# Substitutions in a minibinder against a bacterial plasmid stabilization system protein

Target sequence: MIVKFDSAAKAEFDETLLWYGQQSFEAALRFSAEIDAAIRKIADEPKRFSRTLAKCQRCELIRFPYSVIFFAIAGKIRIVAIAHHKRRPGYWRRRV

Starting binder, 94 residues: DDDEIFEIILSIMVEFTAKAFKLLDGPADGKVDKKEFDELLREAFDFADFALDILDKTPGDDDDEIKEFKRIVKQFKRLLNIMKRKRRRIRKRR

Modelled complex:
């Protein structure tokens, strides 16, 4: 299963990682580790995750108020957004 | 023993990270901040490479604990790269 970040999702990841890193290296490390774990779960069994808008699916992080929004088709996974839970639902919709 | 090495490496990465963000978020007064930031990042990358070399030479280097700490050092390098690209104050939604 091939996983690729859309540029907007990569930017959201980078900005969020910087935000937590400014607080502490350990916070950034925990955030990055949870994102990596979420990506592995998505790549392993994408169909088990809840559906959301625009044919996307959502994997909610455990310790952080973010969800990985992804689109799975034909053996490929696009990471569409790293979405903070307080953002307007579906703000990423037009990225698909 | 191995725990002491891990604690020392982690402590130094924490210190590099704190210093880098202080320079990144400081007043943009020009050349001094940019030069100091670039030198700090160079030193931090050199340290990260040195730490990875130490971990490769640590007895039991196939140990899951050593592999996990190598991953931590690689995440440190990832954060350094992101800071290098931004070079300004960071604000994020929470």
């Amino acid at each position: 299963m091939i996983v690729k970040f859309d540029s907007a999702a990569k930017a959201e990841f980078d900005e969020t990682l910087l935000w937590y890193g400014q607080q502490s290296f350990e916070a950034a490390l925990r955030f990055s580790a949870e994102i990596d774990a979420a990506i592995r779960k998505i790549a392993d069994e994408p169909k088990r995750f809840s559906r959301t808008l625009a044919k996307c699916q959502r994997c909610e992080l455990i310790r952080f108020p973010y969800s990985v929004i992804f689109f799975a088709i034909a053996g490929k996974i696009r990471i569409v957004a790293i979405a903070h839970h307080k953002r307007r639902p579906g703000y990423w919709r037009r990225r698909v | 023993d191995d725990d002491e090495i891990f604690e020392i490496i982690l402590s130094i990465m924490v210190e590099f990270t704190a210093k880098a963000f202080k320079l990144l978020d400081g007043p943009a007064d020009g050349k001094v901040d940019k030069k100091e930031f670039d030198e700090l990042l160079r030193e931090a990358f050199d340290f990260a490479d040195f730490a990875l070399d130490i971990l490769d030479k640590t007895p039991g280097d196939d140990d899951d604990e050593i592999k996990e700490f190598k991953r931590i050092v690689k995440q440190f390098k990832r954060l350094l790269n992101i800071m290098k690209r931004k070079r300004r104050r960071i604000r994020k939604r929470r």

The site was a helical surface of the target, contacted by helices 1 and 3 of the binder. Binder L10, M13, V14, T17, I72 and F76 gathered around target F25. On one side, the binder covered target L17, L18, G21 and Q22 and reached F13 and D14. On the other, it met target L29 and S32.

All structures and outcomes here were computed, and none was measured. Each step made a single substitution in the baseline, meaning the best design up to that point, and was compared with it.

## Step 1: M to Y at position 83

With M to Y at position 83, in helix 3, the design underperformed the starting baseline in silico by a wide margin. M83 had only grazed target L18, and the variant could not be placed on the target with confidence. A rigid aromatic ring may not have fitted where flexible methionine did, though so slight a contact left the cause uncertain.

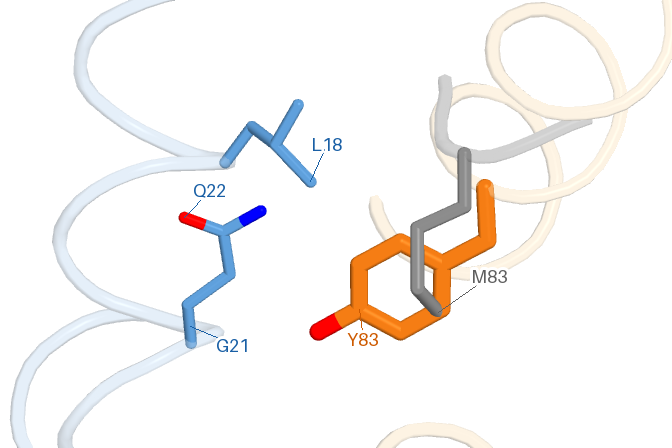
M to Y at position 83, with the old side chain in gray, the new one in orange and target L18, G21 and Q22 in blue. Throughout, dashed lines are the polar contacts of just the one model drawn; only those that persist from model to model count as bonds in the text.

## Step 2: K to L at position 92

K to L at position 92 left the design level with the baseline by the score. Near the end of helix 3, neither residue made lasting contact with the target, so leucine presumably had no surface to cover. K92 stayed.

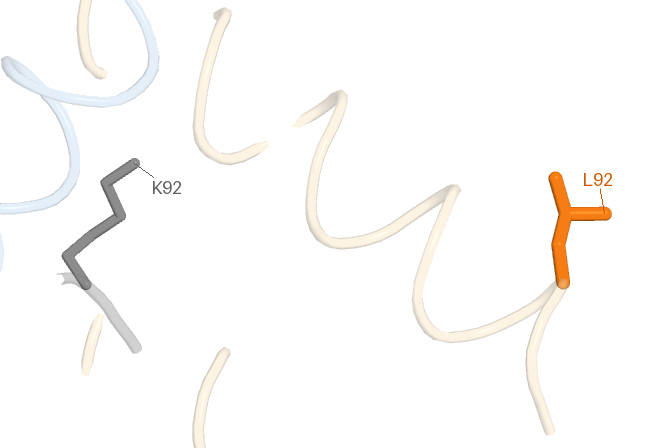
K to L at position 92, with the old binder overlaid on the new pose and no target residue near enough to show.

## Step 3: M to Y at position 13

M to Y at position 13, in helix 1, was far inferior by the score. M13 had rested against target F25, whereas the tyrosine variant had no reliably predicted binding mode. Methionine can bend around an aromatic ring, and the bulkier tyrosine may have crowded this cluster.

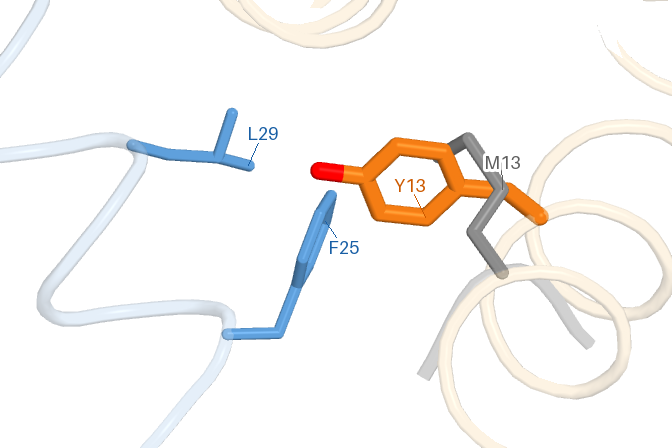
M to Y at position 13, beside target F25 and L29.

## Step 4: R to Q at position 94

Changing R to Q at position 94 made no appreciable difference in silico. This last residue of the binder lay in a loop and did not consistently touch the target in either form, which probably explained why its charge mattered little. The baseline kept R94.

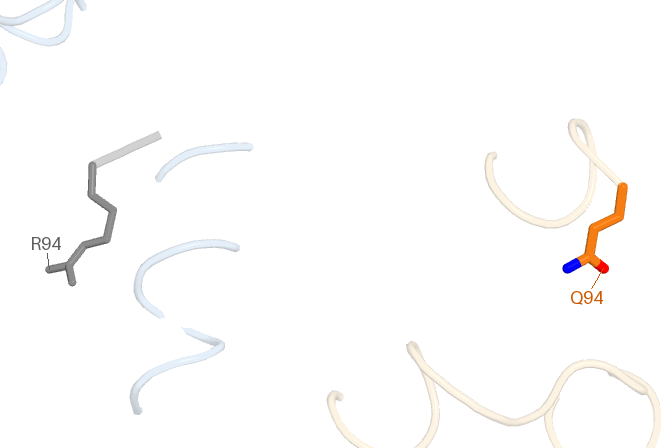
R to Q at position 94, with the old binder superimposed on the new pose and no target residue within drawing range.

## Step 5: L to K at position 79

The variant with L to K at position 79, in helix 3, underperformed heavily in silico. L79 had made a leucine-to-leucine contact with target L17, and with lysine the placement of the binder became uncertain. The likely cause was the cost of burying a charged group against a hydrophobic surface.

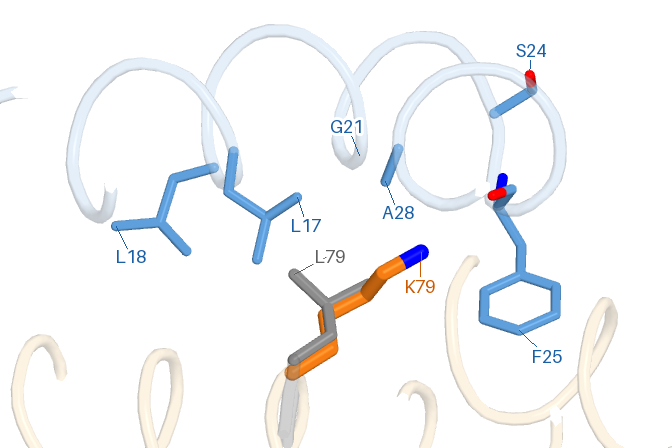
L to K at position 79, with the variant overlaid on the earlier pose near target L17, L18, G21, S24, F25 and A28.

## Step 6: L to A at position 10

L to A at position 10, in helix 1, matched the baseline in silico and was not adopted. Leucine had touched target F25, while the shorter alanine made no persistent contact. The leucine evidently contributed little, perhaps because several other binder residues also covered that ring.

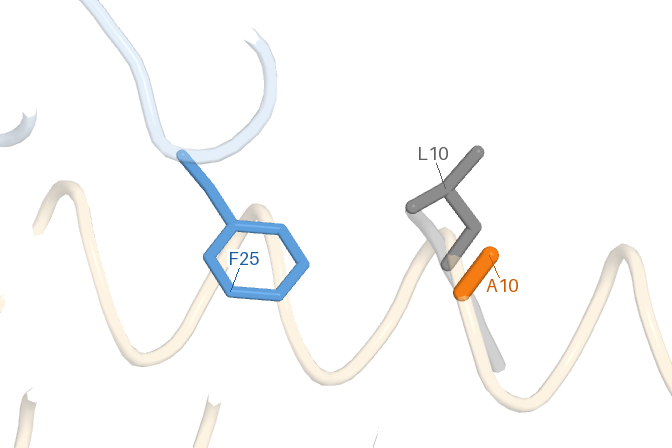
L to A at position 10, next to target F25.

## Step 7: K to A at position 92

By the score, K to A at position 92 was neither superior nor inferior, and lysine was retained. Alanine, like lysine and leucine, found no regular partner on the target. Their similar results suggested that this end of helix 3 lay outside the interface.

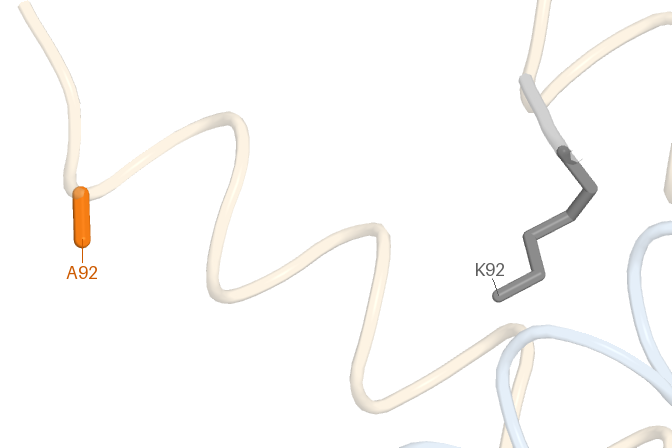
K to A at position 92, with the old binder aligned to the new pose and no target residue close enough to appear.

## Step 8: F to L at position 76

F to L at position 76, in helix 3, produced a greatly inferior design by the score. F76 had lain against target F25, and the leucine variant yielded no dependable model of the complex. Since leucine is also hydrophobic, the size or flat aromatic face of phenylalanine was probably what mattered.

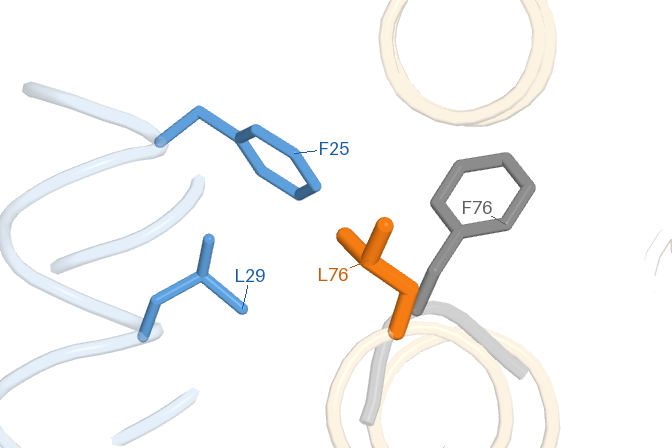
F to L at position 76, shown with target F25 and L29.

## Step 9: R to K at position 71

R to K at position 71, in helix 3, performed on a par with the baseline in silico. R71 had sat near target R40, a potentially repulsive pairing of positive charges, while K71 had no sustained target contact. Removing the pairing brought no gain, suggesting that it had cost little. The starting design remained the baseline.

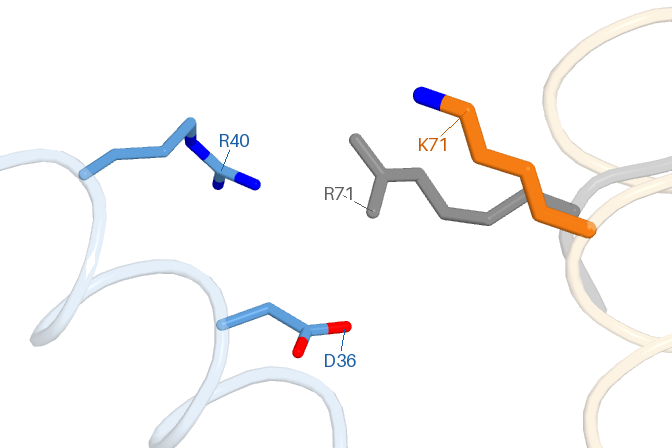
R to K at position 71, near target D36 and R40.

## Step 10: Q to R at position 75

With Q to R at position 75, in helix 3, the design outperformed the baseline in silico and replaced it. Q75 had touched and hydrogen-bonded to target S32. The longer arginine lay along target L29, S32 and A33 and formed a salt bridge with D36, although it also approached the positive R40. Elsewhere, binder R71 was no longer close to R40, and binder I72 lost its contact with target F25.

Arginine offers a nonpolar stem and a charged tip, which suited this mixed surface. Its broader coverage may have helped, but this step could not separate the new packing from the salt bridge.

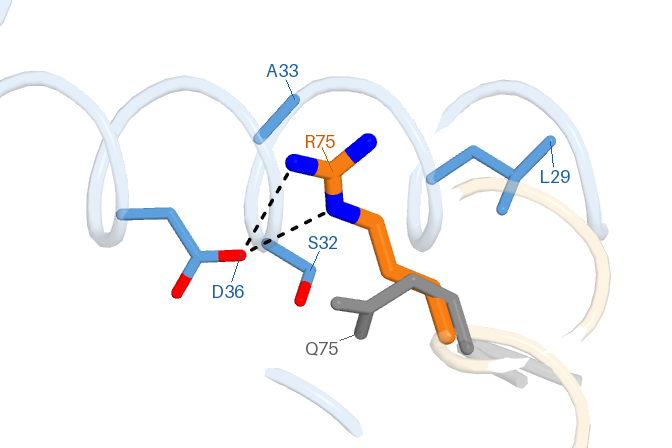
Q to R at position 75, alongside target L29, S32, A33 and D36.

## Step 11: L to Y at position 10

L to Y at position 10 was superior by the score, and the design carrying Y10 and R75 became the baseline. Tyrosine contacted target F25, as leucine had, while a contact between binder L79 and F25 was lost.

The contacts alone did not explain the gain. One possibility was that an aromatic ring fitted against F25 in a way that neither leucine nor alanine could, which would also account for those two having performed alike.

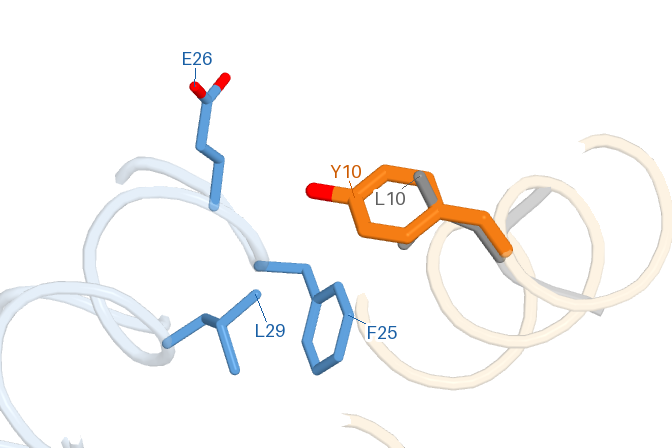
L to Y at position 10, with target F25, E26 and L29.

## Step 12: T to S at position 17

T to S at position 17, in helix 1, tied with the baseline in silico and was not kept. Serine still touched target F25, so threonine's extra methyl group appeared dispensable. Nearby, binder L79 regained F25, and binder Y10 picked up target L29 as R75 lost it.

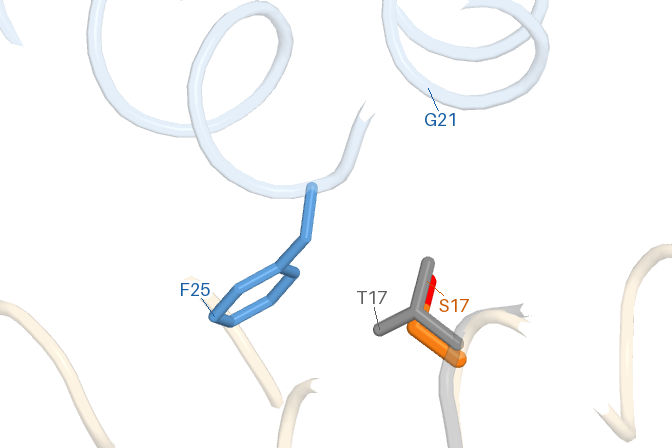
T to S at position 17, near target G21 and F25.

## Step 13: R to Y at position 75

The score put R to Y at position 75 roughly even with the baseline, so arginine stayed. Tyrosine covered the same target L29, S32 and A33, also lay against D36, and replaced the salt bridge to D36 with a hydrogen bond. Binder R78 gained contact with target L17 and lost a hydrogen bond to S32. A positive charge at position 75 therefore seemed unnecessary.

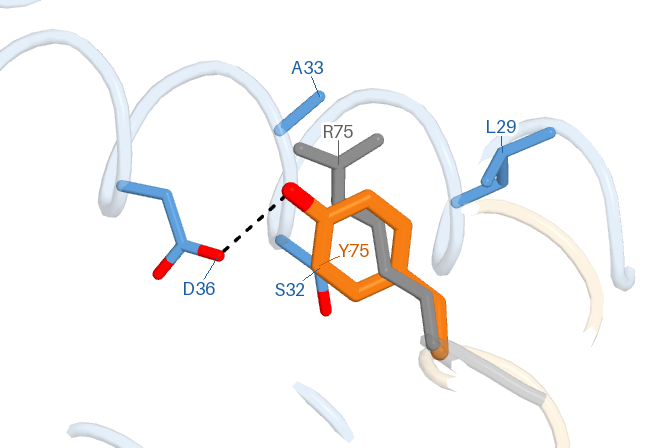
R to Y at position 75, beside target L29, S32, A33 and D36.

## Step 14: F to Y at position 21

F to Y at position 21, in helix 1, neither outperformed nor underperformed in silico. Both rings lay over target L18, G21 and Q22, where glycine's lack of a side chain leaves room for a flat group. Tyrosine added hydrogen bonding to the backbone of L18 and Q22, and binder Y10 gained target L29. The new bonding may only have repaid the cost of taking the hydroxyl out of water. F21 was retained.

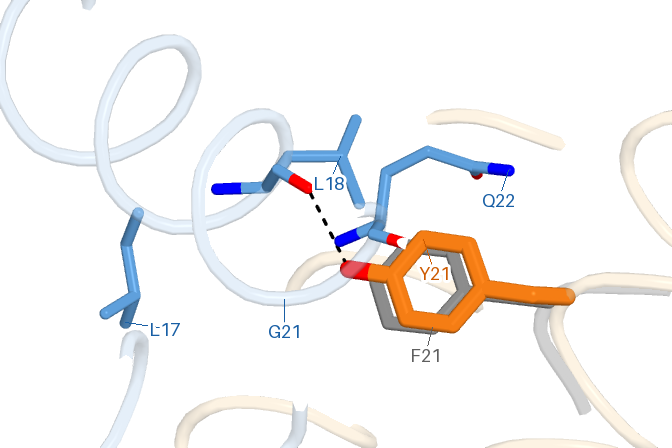
F to Y at position 21, with target L17, L18, G21 and Q22.

## Step 15: R to T at position 75

R to T at position 75 was comparable to the baseline by the score and was not carried forward. Threonine touched target L29 and hydrogen-bonded to S32, but gave up A33 and D36. Binder R78 traded its bonds to target S32 and D36 for a salt bridge with D14 and contact with L17. Binder R71 again neighboured target R40, while binder R85 was no longer near target K10.

Neither length nor a bond to D36 thus appeared essential. Arginine, tyrosine and threonine all reached L29, which glutamine had not. That shared contact might explain the pattern, although the shifts elsewhere made this tentative.

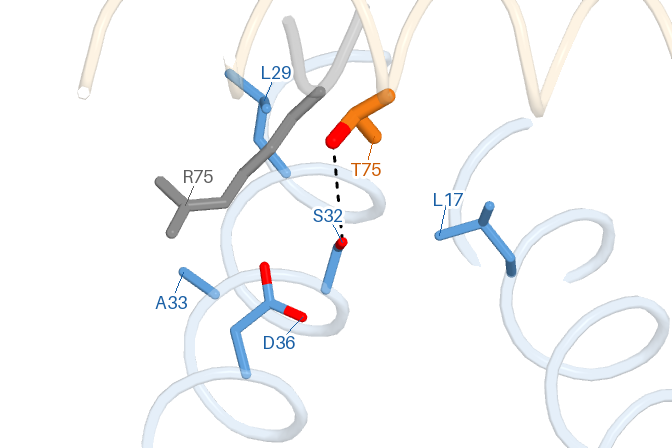
R to T at position 75, shown with target L17, L29, S32, A33 and D36.

## Step 16: R to K at position 85

After R to K at position 85, in helix 3, performance in silico was essentially unchanged. Lysine preserved both the salt bridge with target D14 and the proximity to positive K10, as expected for a side chain of the same charge. Binder Y10 also gained target L29. The baseline kept R85.

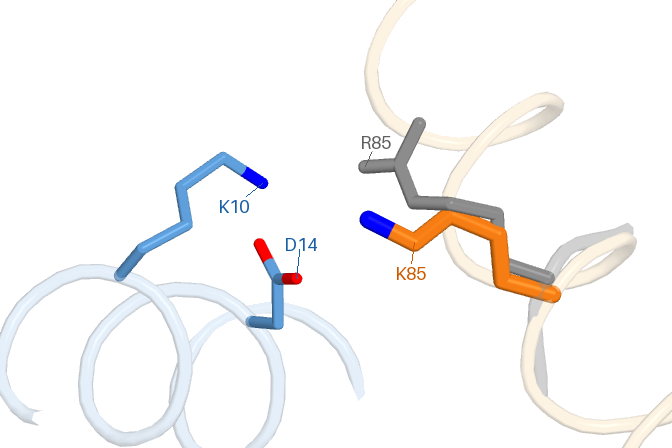
R to K at position 85, near target K10 and D14.

## Step 17: I to K at position 72

I to K at position 72, in helix 3, drew level by the score and was not adopted. Isoleucine had contacted target F25 and L29. Lysine kept only L29, which binder Y10 now touched as well. This position may have been exposed enough for lysine's stem to pack while its charge stayed in water.

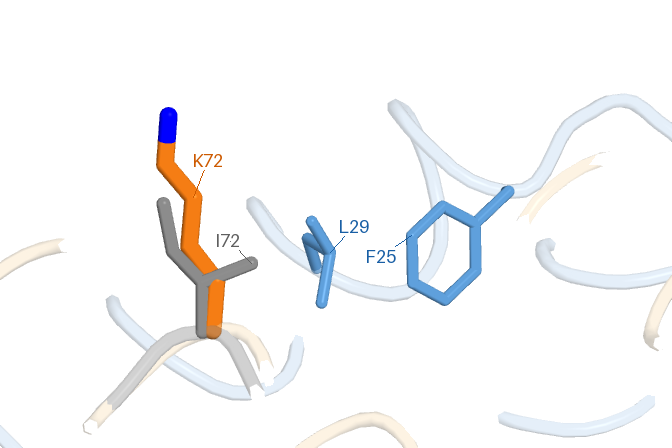
I to K at position 72, next to target F25 and L29.

## Step 18: R to M at position 85

R to M at position 85 performed much like the baseline in silico, and arginine remained. Methionine had no lasting target contact, losing both the salt bridge with D14 and the closeness to K10. Attraction and repulsion may have cancelled, or both may have been weak at this edge of the site.

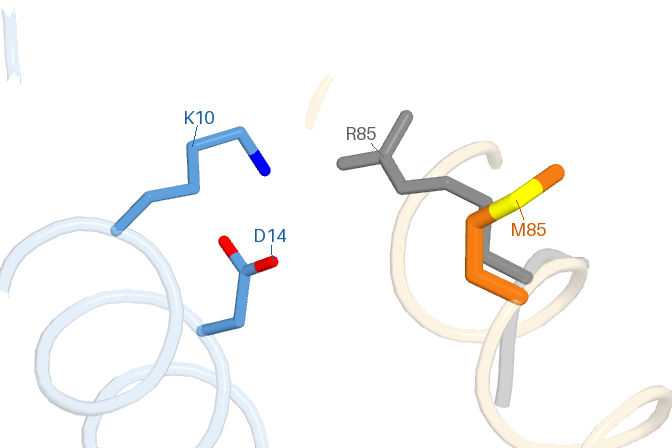
R to M at position 85, with target K10 and D14.

## The final design

The best design came from step 11 and carried two substitutions, Q to R at position 75 and L to Y at position 10. It far outperformed the starting design in silico, and its interface was predicted with confidence.

Final binder: DDDEIFEIIYSIMVEFTAKAFKLLDGPADGKVDKKEFDELLREAFDFADFALDILDKTPGDDDDEIKEFKRIVKRFKRLLNIMKRKRRRIRKRR

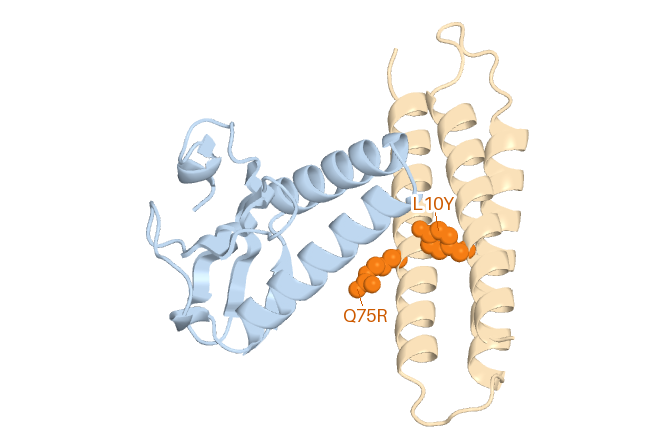
The whole final complex, with the target in pale blue, the binder in pale orange and the side chains that differ from the start as orange spheres.

## What the predictions favored for this target

The predictions favored a closely fitted hydrophobic cover over target F25, L17 and L18. In the binder, this meant flexible methionine at position 13, phenylalanine at 76 and leucine at 79, with tyrosine preferred at 10. Position 21 accepted either phenylalanine or tyrosine over target G21, and position 17 either threonine or serine. Binder V14, D25, R78, I82 and K86 also contacted the target but were never varied.

At binder position 75, the predictions favored arginine over glutamine, with tyrosine and threonine doing about as well as arginine. All three combined contact with target L29 and a polar bond to S32 or D36. Positions 71, 72, 85, 92 and 94 were indifferent to the substitutions tried, and extra hydrogen bonds or fewer like-charge pairs did not by themselves bring a predicted gain.

The changes to avoid, by these predictions, were tyrosine in place of methionine at binder position 13 or 83, the smaller leucine at 76, and charged lysine at 79.